# A nanobody against a RelE/StbE family toxin

The target is a bacterial type II toxin-antitoxin system mRNA interferase toxin of the RelE/StbE family.

Target sequence: MIIHVHRRFKKRYVKLSPFLREKIDRVIMLFEQTPFAPSLCNHALVGALKDKRAISVTSDIRIIYEMEGEHAVVLFLDVGRHGQVYK

Starting nanobody, numbered sequentially along the chain: QVQLQESGGGLVQPGGSLRLSCAASGRTLSIFNMGWFRQAPGKGREFVASINGLDGSTDYTDSVKGRFTISRDNAKNTMYLQMNNLKPEDTATYYCARGGLGLGELREENVHHWGQGTQVTVSS

In silico complex, binder last:
């Protein structure tokens, strides 16, 4: 799996608390090994975000990503609160 | 399964130079906090140098400042440690380390993946 990070993801990530950044880092590690692990709640998005997917960091914090070749290449697009990243 | 592979260790005389390399096949290094730790016999593993994956900033332990330079080549997915003016106290096993995406210090407790180590011996 080759991982890229969008500028928007980076910008939002650096503004999050140290606690949330550590959780995101561990979620990304789990995602690298097992992208469909149950705790990630990985699911396809619809509407304006069709062809994108989401994984859960907390009950409220999500990572939005896109992929090629069944997770051969992954781009993390955005991270933040549910209401921020699903618009 | 991130597999980190160090290379470039060896035996050198005091004042000599070595360049260590750390590579991972099929895995991205460039966006992660990367660094080097070292462990002398009978000692704990200590931080040597780090390069931040998000902004490229570097950090060094005081005893190596001005002598060691950490860098990376994103096209080769490889991190380097250039070690100049080596001293007997630099003798240790050197470990490549990958942490998370965070902005904090790279510390042993927040390293997620380690290499197997490469030996550096500085002796006359």
């Amino acid at each position: 799996m080759i991982i890229h990070v969008h500028r928007r993801f980076k910008k939002r990530y650096v503004k999050l608390s140290p606690f949330l950044r550590e959780k995101i880092d561990r979620v990304i590690m789990l995602f690298e090994q097992t992208p469909f692990a149950p705790s990630l709640c990985n699911h396809a998005l619809v509407g304006a975000l069709k062809d994108k997917r989401a994984i859960s960091v907390t009950s409220d914090i999500r990572i939005i990503y896109e992929m090629e070749g069944e997770h051969a290449v992954v781009l993390f697009l955005d991270v933040g609160r549910h209401g921020q990243v699903y618009k | 399964q991130v597999q980190l592979q160090e290379s470039g260790g060896g035996l050198v005389q005091p004042g000599g130079s070595l360049r260590l390399s750390c590579a991972a096949s099929g895995r991205t290094l460039s966006i992660f906090n990367m660094g080097w730790f070292r462990q002398a016999p009978g000692k704990g593993r200590e931080f040597v140098a780090s390069i931040n994956g998000l902004d490229g900033s570097t950090d060094y332990t005081d005893s190596v400042k001005g002598r060691f330079t950490i860098s990376r080549d994103n096209a080769k997915n490889t991190m380097y440690l250039q070690m100049n003016n080596l001293k007997p106290e630099d003798t240790a096993t050197y470990y490549c380390a990958r942490g998370g995406l965070g902005l904090g210090e790279l510390r042993e407790e927040n390293v997620h993946h380690w290499g197997q180590g490469t030996q550096v011996t500085v002796s006359s």

Nothing here has been tested in the laboratory: all structures and all effects on binding are computed predictions.

## CDR3 position 112

Q: What does H112R, in the nanobody's CDR3, do to the starting design?

A: The variant comes out far behind in the prediction. In the starting design, binder His112 lies against Arg26 and Met29 on a target helix. With arginine there, the model cannot place the nanobody with confidence, so no new contacts can be read. A likely cause is that a long, positively charged side chain sits badly beside the target's own Arg26.

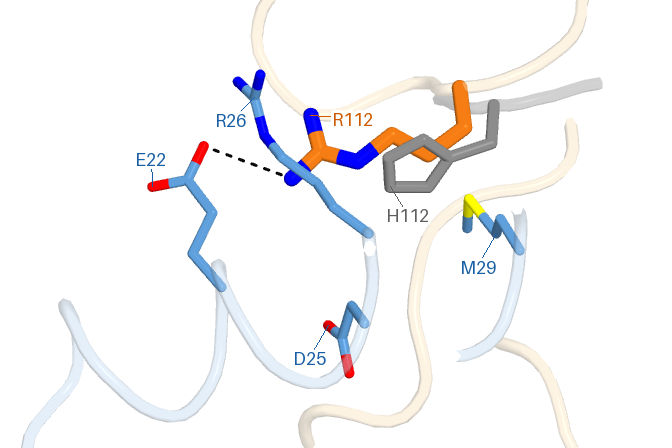
Close-up of H112R with target Glu22, Asp25, Arg26 and Met29, showing the old side chain in gray, the new one in orange and the target's residues in blue. These views use one predicted model apiece and draw its polar contacts as dashes; the text counts only contacts that most of the models share.

Q: What about the opposite charge, H112D?

A: The prediction is essentially unchanged, and the starting design remains the parent, the best design so far on which each variant is built. Binder Asp112 keeps the contact with target Met29 but no longer packs against Arg26, and it forms no salt bridge with that residue. Placing opposite charges near each other does not guarantee that they pair.

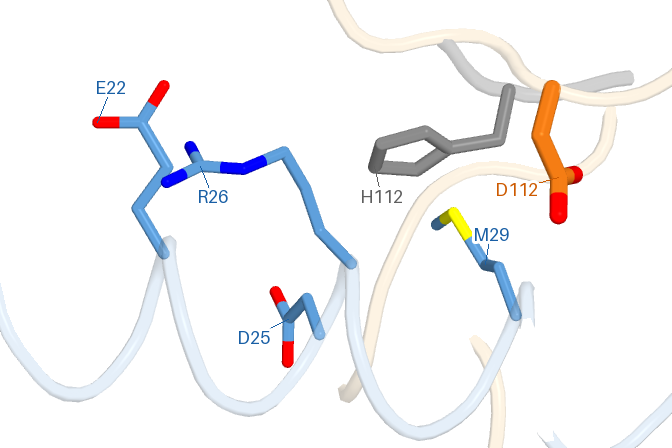
Close-up of H112D with target Glu22, Asp25, Arg26 and Met29.

## CDR1 and the target's N-terminal strand

Q: How does F32R, in CDR1, compare with the parent?

A: It is predicted to destabilize the complex severely. Binder Phe32 rests on target Ile28, an aromatic ring against a branched hydrocarbon. The arginine variant has no reliable docked position. Bringing a charged group onto this nonpolar surface probably means stripping away its water without offering a partner in return.

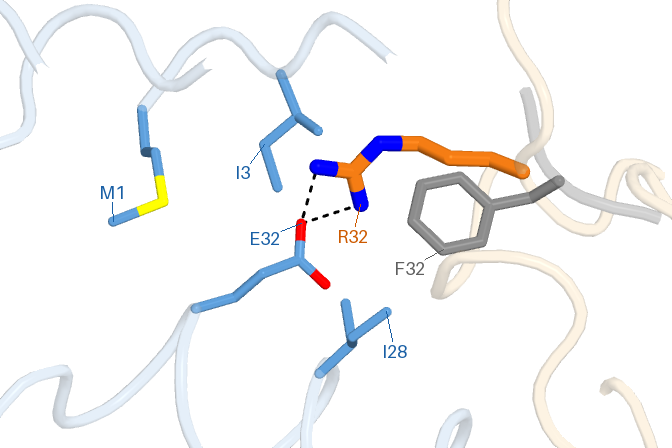
Close-up of F32R with target Met1, Ile3, Ile28 and Glu32.

Q: What happens when CDR1 receives T28L?

A: This variant is a poorer predicted binder. Binder Thr28 makes a hydrogen bond to the backbone of Ile3, in the target's N-terminal strand. Leucine has no hydroxyl to make that bond, and it finds no lasting contact with the target. The exposed edge of a strand presents polar backbone groups, which a larger nonpolar side chain cannot satisfy.

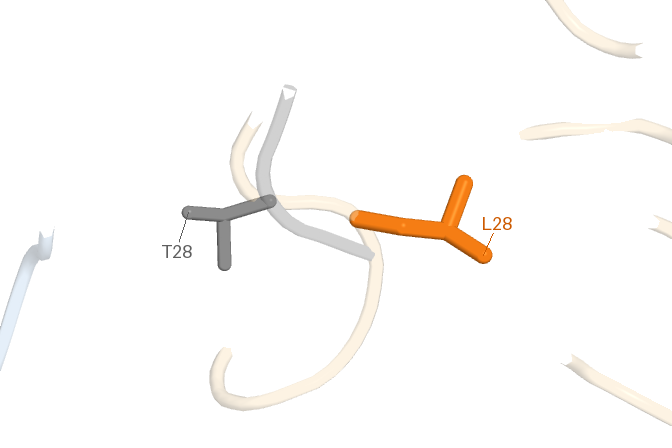
Close-up of T28L, with the old binder laid onto the new pose and no target residue near enough to be drawn.

Q: What is the effect of I31V, which shortens a CDR1 side chain by one carbon?

A: The variant comes out ahead in the prediction and becomes the parent. Binder Ile31 touches both Ile3 and Val5 of the target strand, whereas Val31 touches only Val5. Its neighbors make up for this: binder Phe32 now reaches target Ile3, and binder Arg27 forms a salt bridge with target Glu32. The smaller side chain may let the whole loop settle more closely, so the benefit appears to lie beyond the substituted residue.

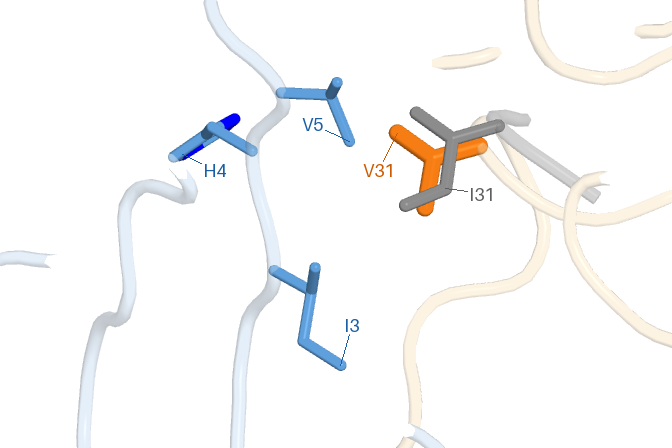
Close-up of I31V with target Ile3, His4 and Val5.

Q: With Val31 in place, how does T28V fare?

A: It falls behind the parent in the prediction. Valine has nearly the shape of threonine, with a methyl in place of the hydroxyl. The hydrogen bond to the backbone of target Ile3 disappears, and binder Val28 only grazes target Met1 and Glu32.

The rest of CDR1 loosens too. Binder Gly26 loses its backbone hydrogen bond with target Met1, Arg27 its salt bridge with Glu32, and Val31 its contact with Val5. New CDR3 packing, of binder Leu103 on target Lys10 and Tyr13 and of His112 on Arg26, does not compensate. Since leucine and valine both do worse, the threonine hydroxyl is probably what holds the loop to the strand.

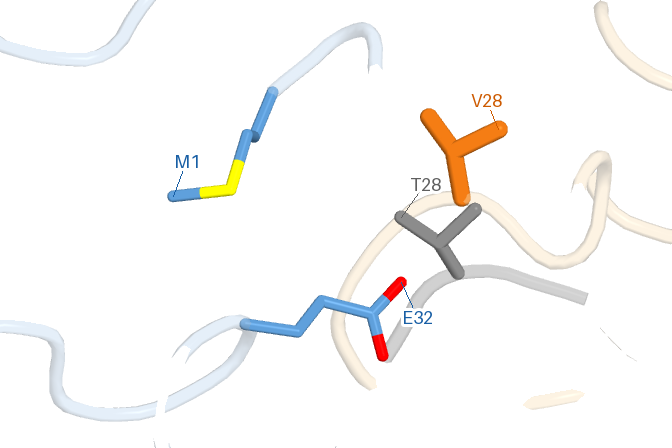
Close-up of T28V with target Met1 and Glu32, the old binder laid onto the new pose.

Q: Does R27K, an exchange of positive residues in CDR1, change anything?

A: The variant is about level with the parent in the prediction, and Arg27 stays. That arginine packs against target Glu32 and forms a salt bridge with it. Lys27 instead donates a hydrogen bond to the backbone of the same glutamate. One polar link seems to stand in for the other, which suggests that this particular salt bridge is dispensable.

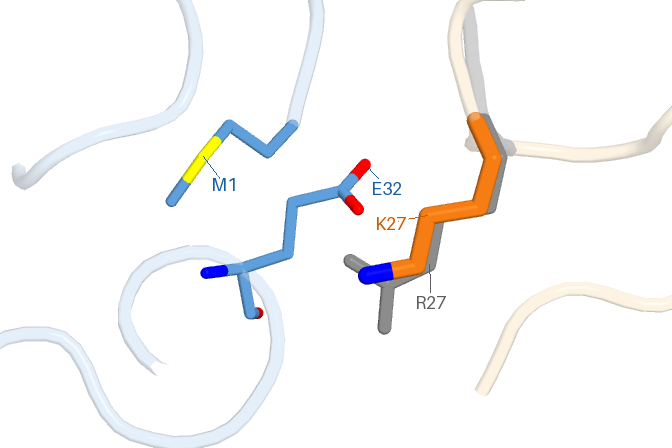
Close-up of R27K with target Met1 and Glu32.

## The CDR loops against the target's helices

Q: What follows from G102N, which adds a side chain in the middle of CDR3?

A: Predicted binding hardly moves, and the substitution is not kept. Binder Gly102 forms a hydrogen bond to target Tyr13 through its backbone, and Asn102 does the same. The only addition is elsewhere, where binder His112 comes to rest on target Asp25. A backbone interaction can survive a change of side chain, and here the asparagine appears to fit without contributing.

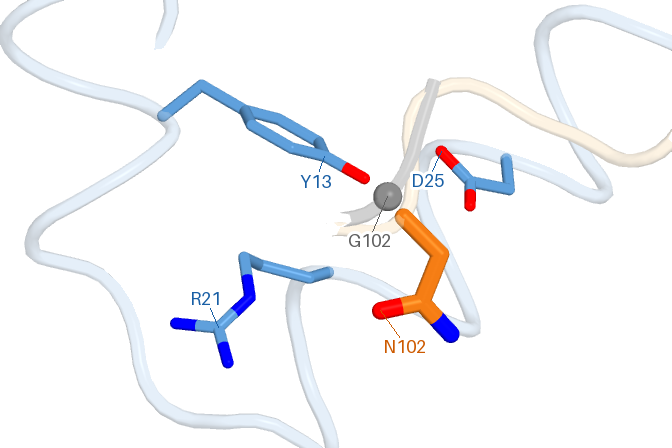
Close-up of G102N with target Tyr13, Arg21 and Asp25.

Q: How does the complex respond to R98Y, at the base of CDR3?

A: The substitution is predicted to destabilize it greatly. Binder Arg98 forms a salt bridge with target Glu32. Tyrosine is uncharged and more rigid, and the model finds no convincing arrangement of the two proteins. Loss of the charge pair is the likely reason, although the ring could also disturb the base of the loop. Unlike R27K, this substitution removes a positive charge from beside Glu32.

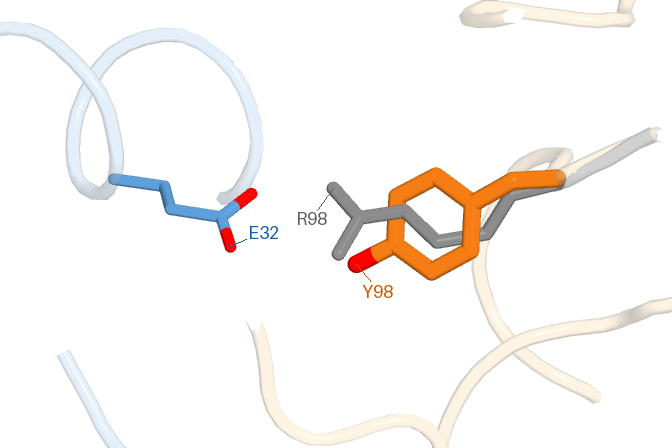
Close-up of R98Y with target Glu32, the variant laid onto the earlier design's pose.

Q: Where does L54Q, in CDR2, leave the design?

A: It is a much poorer predicted binder than the parent. Binder Leu54 packs against target Lys10 and Tyr13, where the lysine's hydrocarbon stem and the tyrosine's ring offer a nonpolar surface. Glutamine is of similar size but polar, and it holds no stable contact there.

CDR1 suffers as well, losing the hydrogen bonds from binder Gly26 and Thr28 to target Met1 and Ile3, and the packing of Phe32 on Ile28. Binder Gln1 picks up target Gln33 and Leu103 picks up Tyr13, but these do not offset the losses. Leu54 may therefore help set the angle of the whole nanobody.

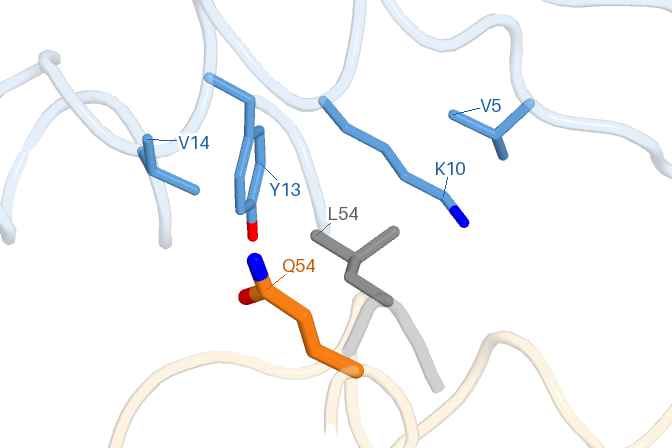
Close-up of L54Q with target Val5, Lys10, Tyr13 and Val14.

Q: What does the model make of L101K, in CDR3?

A: The variant lands far behind in the prediction. Binder Leu101 nestles among target Phe9, Tyr13 and Ile28, while its backbone forms a hydrogen bond with Asp25. With lysine, the binding mode becomes too uncertain to describe. These aromatic and aliphatic side chains suit a leucine well and would presumably leave a charged amine poorly solvated.

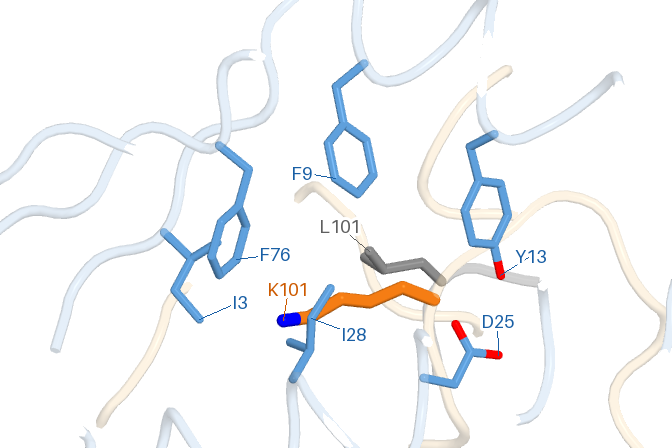
Close-up of L101K with target Ile3, Phe9, Tyr13, Asp25, Ile28 and Phe76, the variant laid onto the earlier design's pose.

Q: Back in CDR1, what is the result of F32N?

A: A large destabilization of the complex is predicted. In the current parent, binder Phe32 spans target Ile3 and Ile28, linking the strand to a helix. The asparagine variant yields no trustworthy placement. As asparagine is small and neutral, the earlier result with arginine is unlikely to reflect charge or length alone. Both substitutions remove a large nonpolar surface, which this spot seems to need.

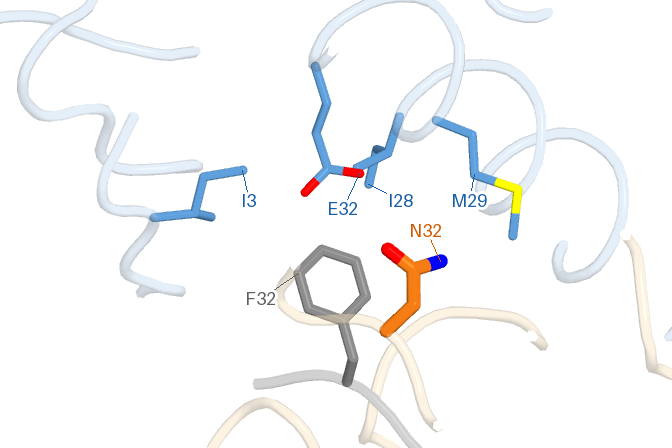
Close-up of F32N with target Ile3, Ile28, Met29 and Glu32.

Q: And how does L101R compare with the parent?

A: It too is a far poorer predicted binder, and again the model cannot settle on a complex. Arginine can in principle stack on aromatic rings or pair with an aspartate, and target Phe9, Tyr13 and Asp25 are all close to binder position 101. Yet it does no more to replace leucine than lysine does. Both results point to a hydrophobic site that rejects long, charged side chains.

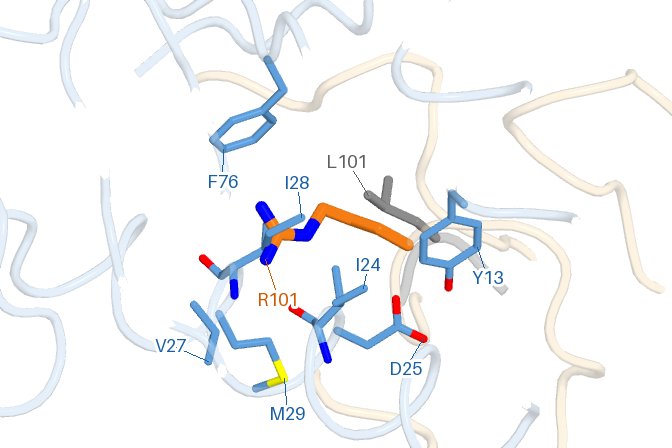
Close-up of L101R with target Tyr13, Ile24, Asp25, Val27, Ile28, Met29 and Phe76, the variant laid onto the earlier design's pose.

## CDR3 along the helix from Arg21 to Met29

Q: What does N110R, later in CDR3, do?

A: It is predicted to stabilize the complex, and this variant, which also carries I31V, becomes the parent. Binder Asn110 has no persistent contact with the target, and Arg110 only just reaches target Glu22. More happens nearby: binder Gly102 gains a backbone hydrogen bond to target Asp25, Leu103 packs against Arg21, and His112 against Asp25.

The direct contact seems too light to explain the gain alone. Attraction to the acidic Glu22 may draw CDR3 toward the helix, at an edge of the interface where a charge can stay in water.

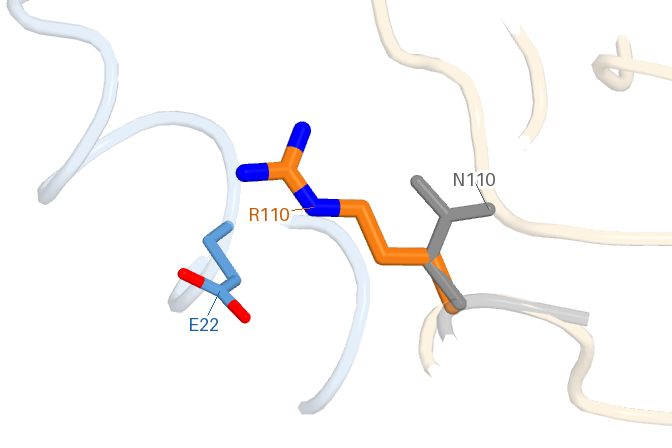
Close-up of N110R with target Glu22.

Q: How does H112R behave now that Arg110 is present?

A: Once more it comes out far behind in the prediction, this time with contacts that can be read. In the parent, binder His112 lies on target Asp25 and Met29. Arg112 keeps Met29 and even forms a salt bridge with Glu22, but it brings its positive charge close to target Arg26. Binder Gly102 also loses its hydrogen bond to Asp25. Repulsion and a disturbed loop plausibly outweigh the new salt bridge.

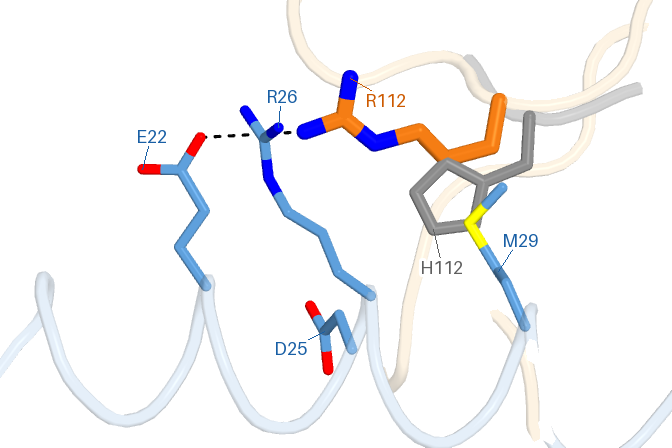
Close-up of H112R with target Glu22, Asp25, Arg26 and Met29.

Q: What about H112F at the same position?

A: This variant is a better predicted binder and takes over as the parent. Binder Phe112 retains the contacts with target Asp25 and Met29 and extends to Arg26. Binder Phe32 now also packs on Met29, so this methionine meets rings from both CDR1 and CDR3. A broad, uncharged ring can probably cover the methionine and the stems of its charged neighbors without repelling either. That fits the series here, in which aspartate matches histidine and arginine does much worse.

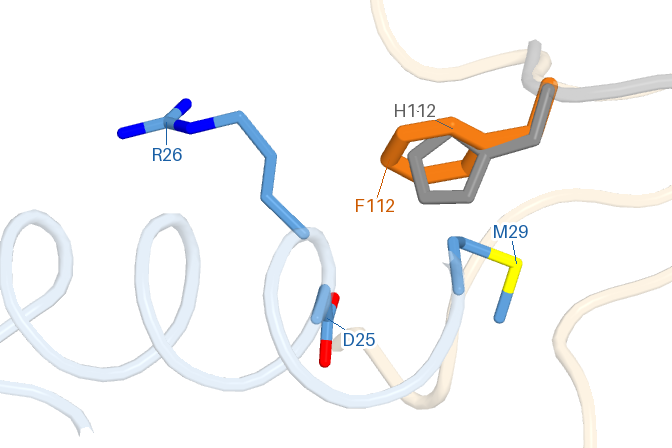
Close-up of H112F with target Asp25, Arg26 and Met29.

Q: What comes of G99R, near the start of CDR3?

A: The substitution is predicted to destabilize the complex substantially and is not kept. Binder Gly99 makes only glancing contact with target Met29, and Arg99 merely brushes Asp25, forming no salt bridge. These contacts do not explain so large a drop. The loop may need glycine's small size or backbone flexibility just before Leu101.

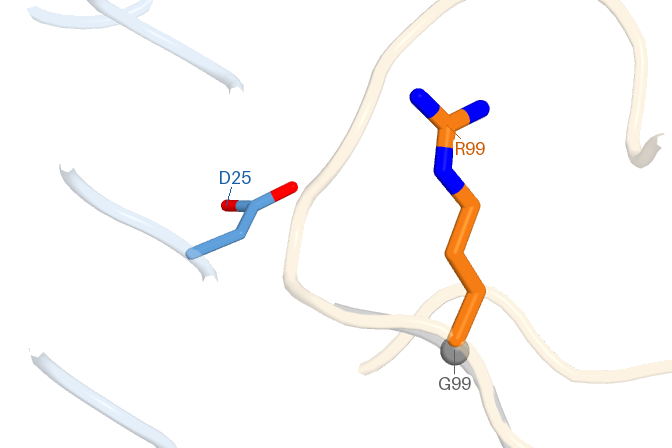
Close-up of G99R with target Asp25.

## The assembled interface

The best design overall is I31V/N110R/H112F, which comes out far ahead of the starting nanobody in the prediction and has a confidently modelled interface. In this model, binder Arg107 and Arg110 both form salt bridges with target Glu22, although Arg110 also lies near the like charge of Arg26.

Final sequence: QVQLQESGGGLVQPGGSLRLSCAASGRTLSVFNMGWFRQAPGKGREFVASINGLDGSTDYTDSVKGRFTISRDNAKNTMYLQMNNLKPEDTATYYCARGGLGLGELREERVFHWGQGTQVTVSS

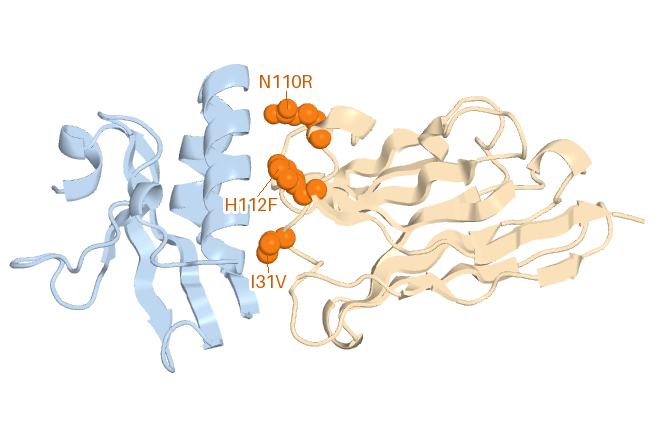
The whole final complex, with the target in pale blue, the binder in pale orange and the side chains that differ from the start as orange spheres.

## What this target wants from a binder

The predictions favor a nonpolar core. Binder Leu101 sits among target Phe9, Tyr13 and Ile28, Phe32 covers Ile3, Ile28 and Met29, and Leu54 rests on Lys10 and Tyr13. A neutral aromatic ring at binder position 112 extends this core over Asp25, Arg26 and Met29.

Along the target strand, they favor the hydroxyl of binder Thr28 for the backbone of Ile3, with a compact valine at position 31. Positive charge is favored where it meets a target glutamate, with binder Arg98 at Glu32 and Arg110 at Glu22. There is more latitude at binder position 27, which accepts lysine, and at 102, which accepts asparagine.

The predictions argue against polar or charged side chains at binder positions 32, 54 and 101, and against purely nonpolar ones at 28. They also disfavor giving up Arg98, replacing Gly99 with arginine, and placing arginine at 112, beside the target's Arg26.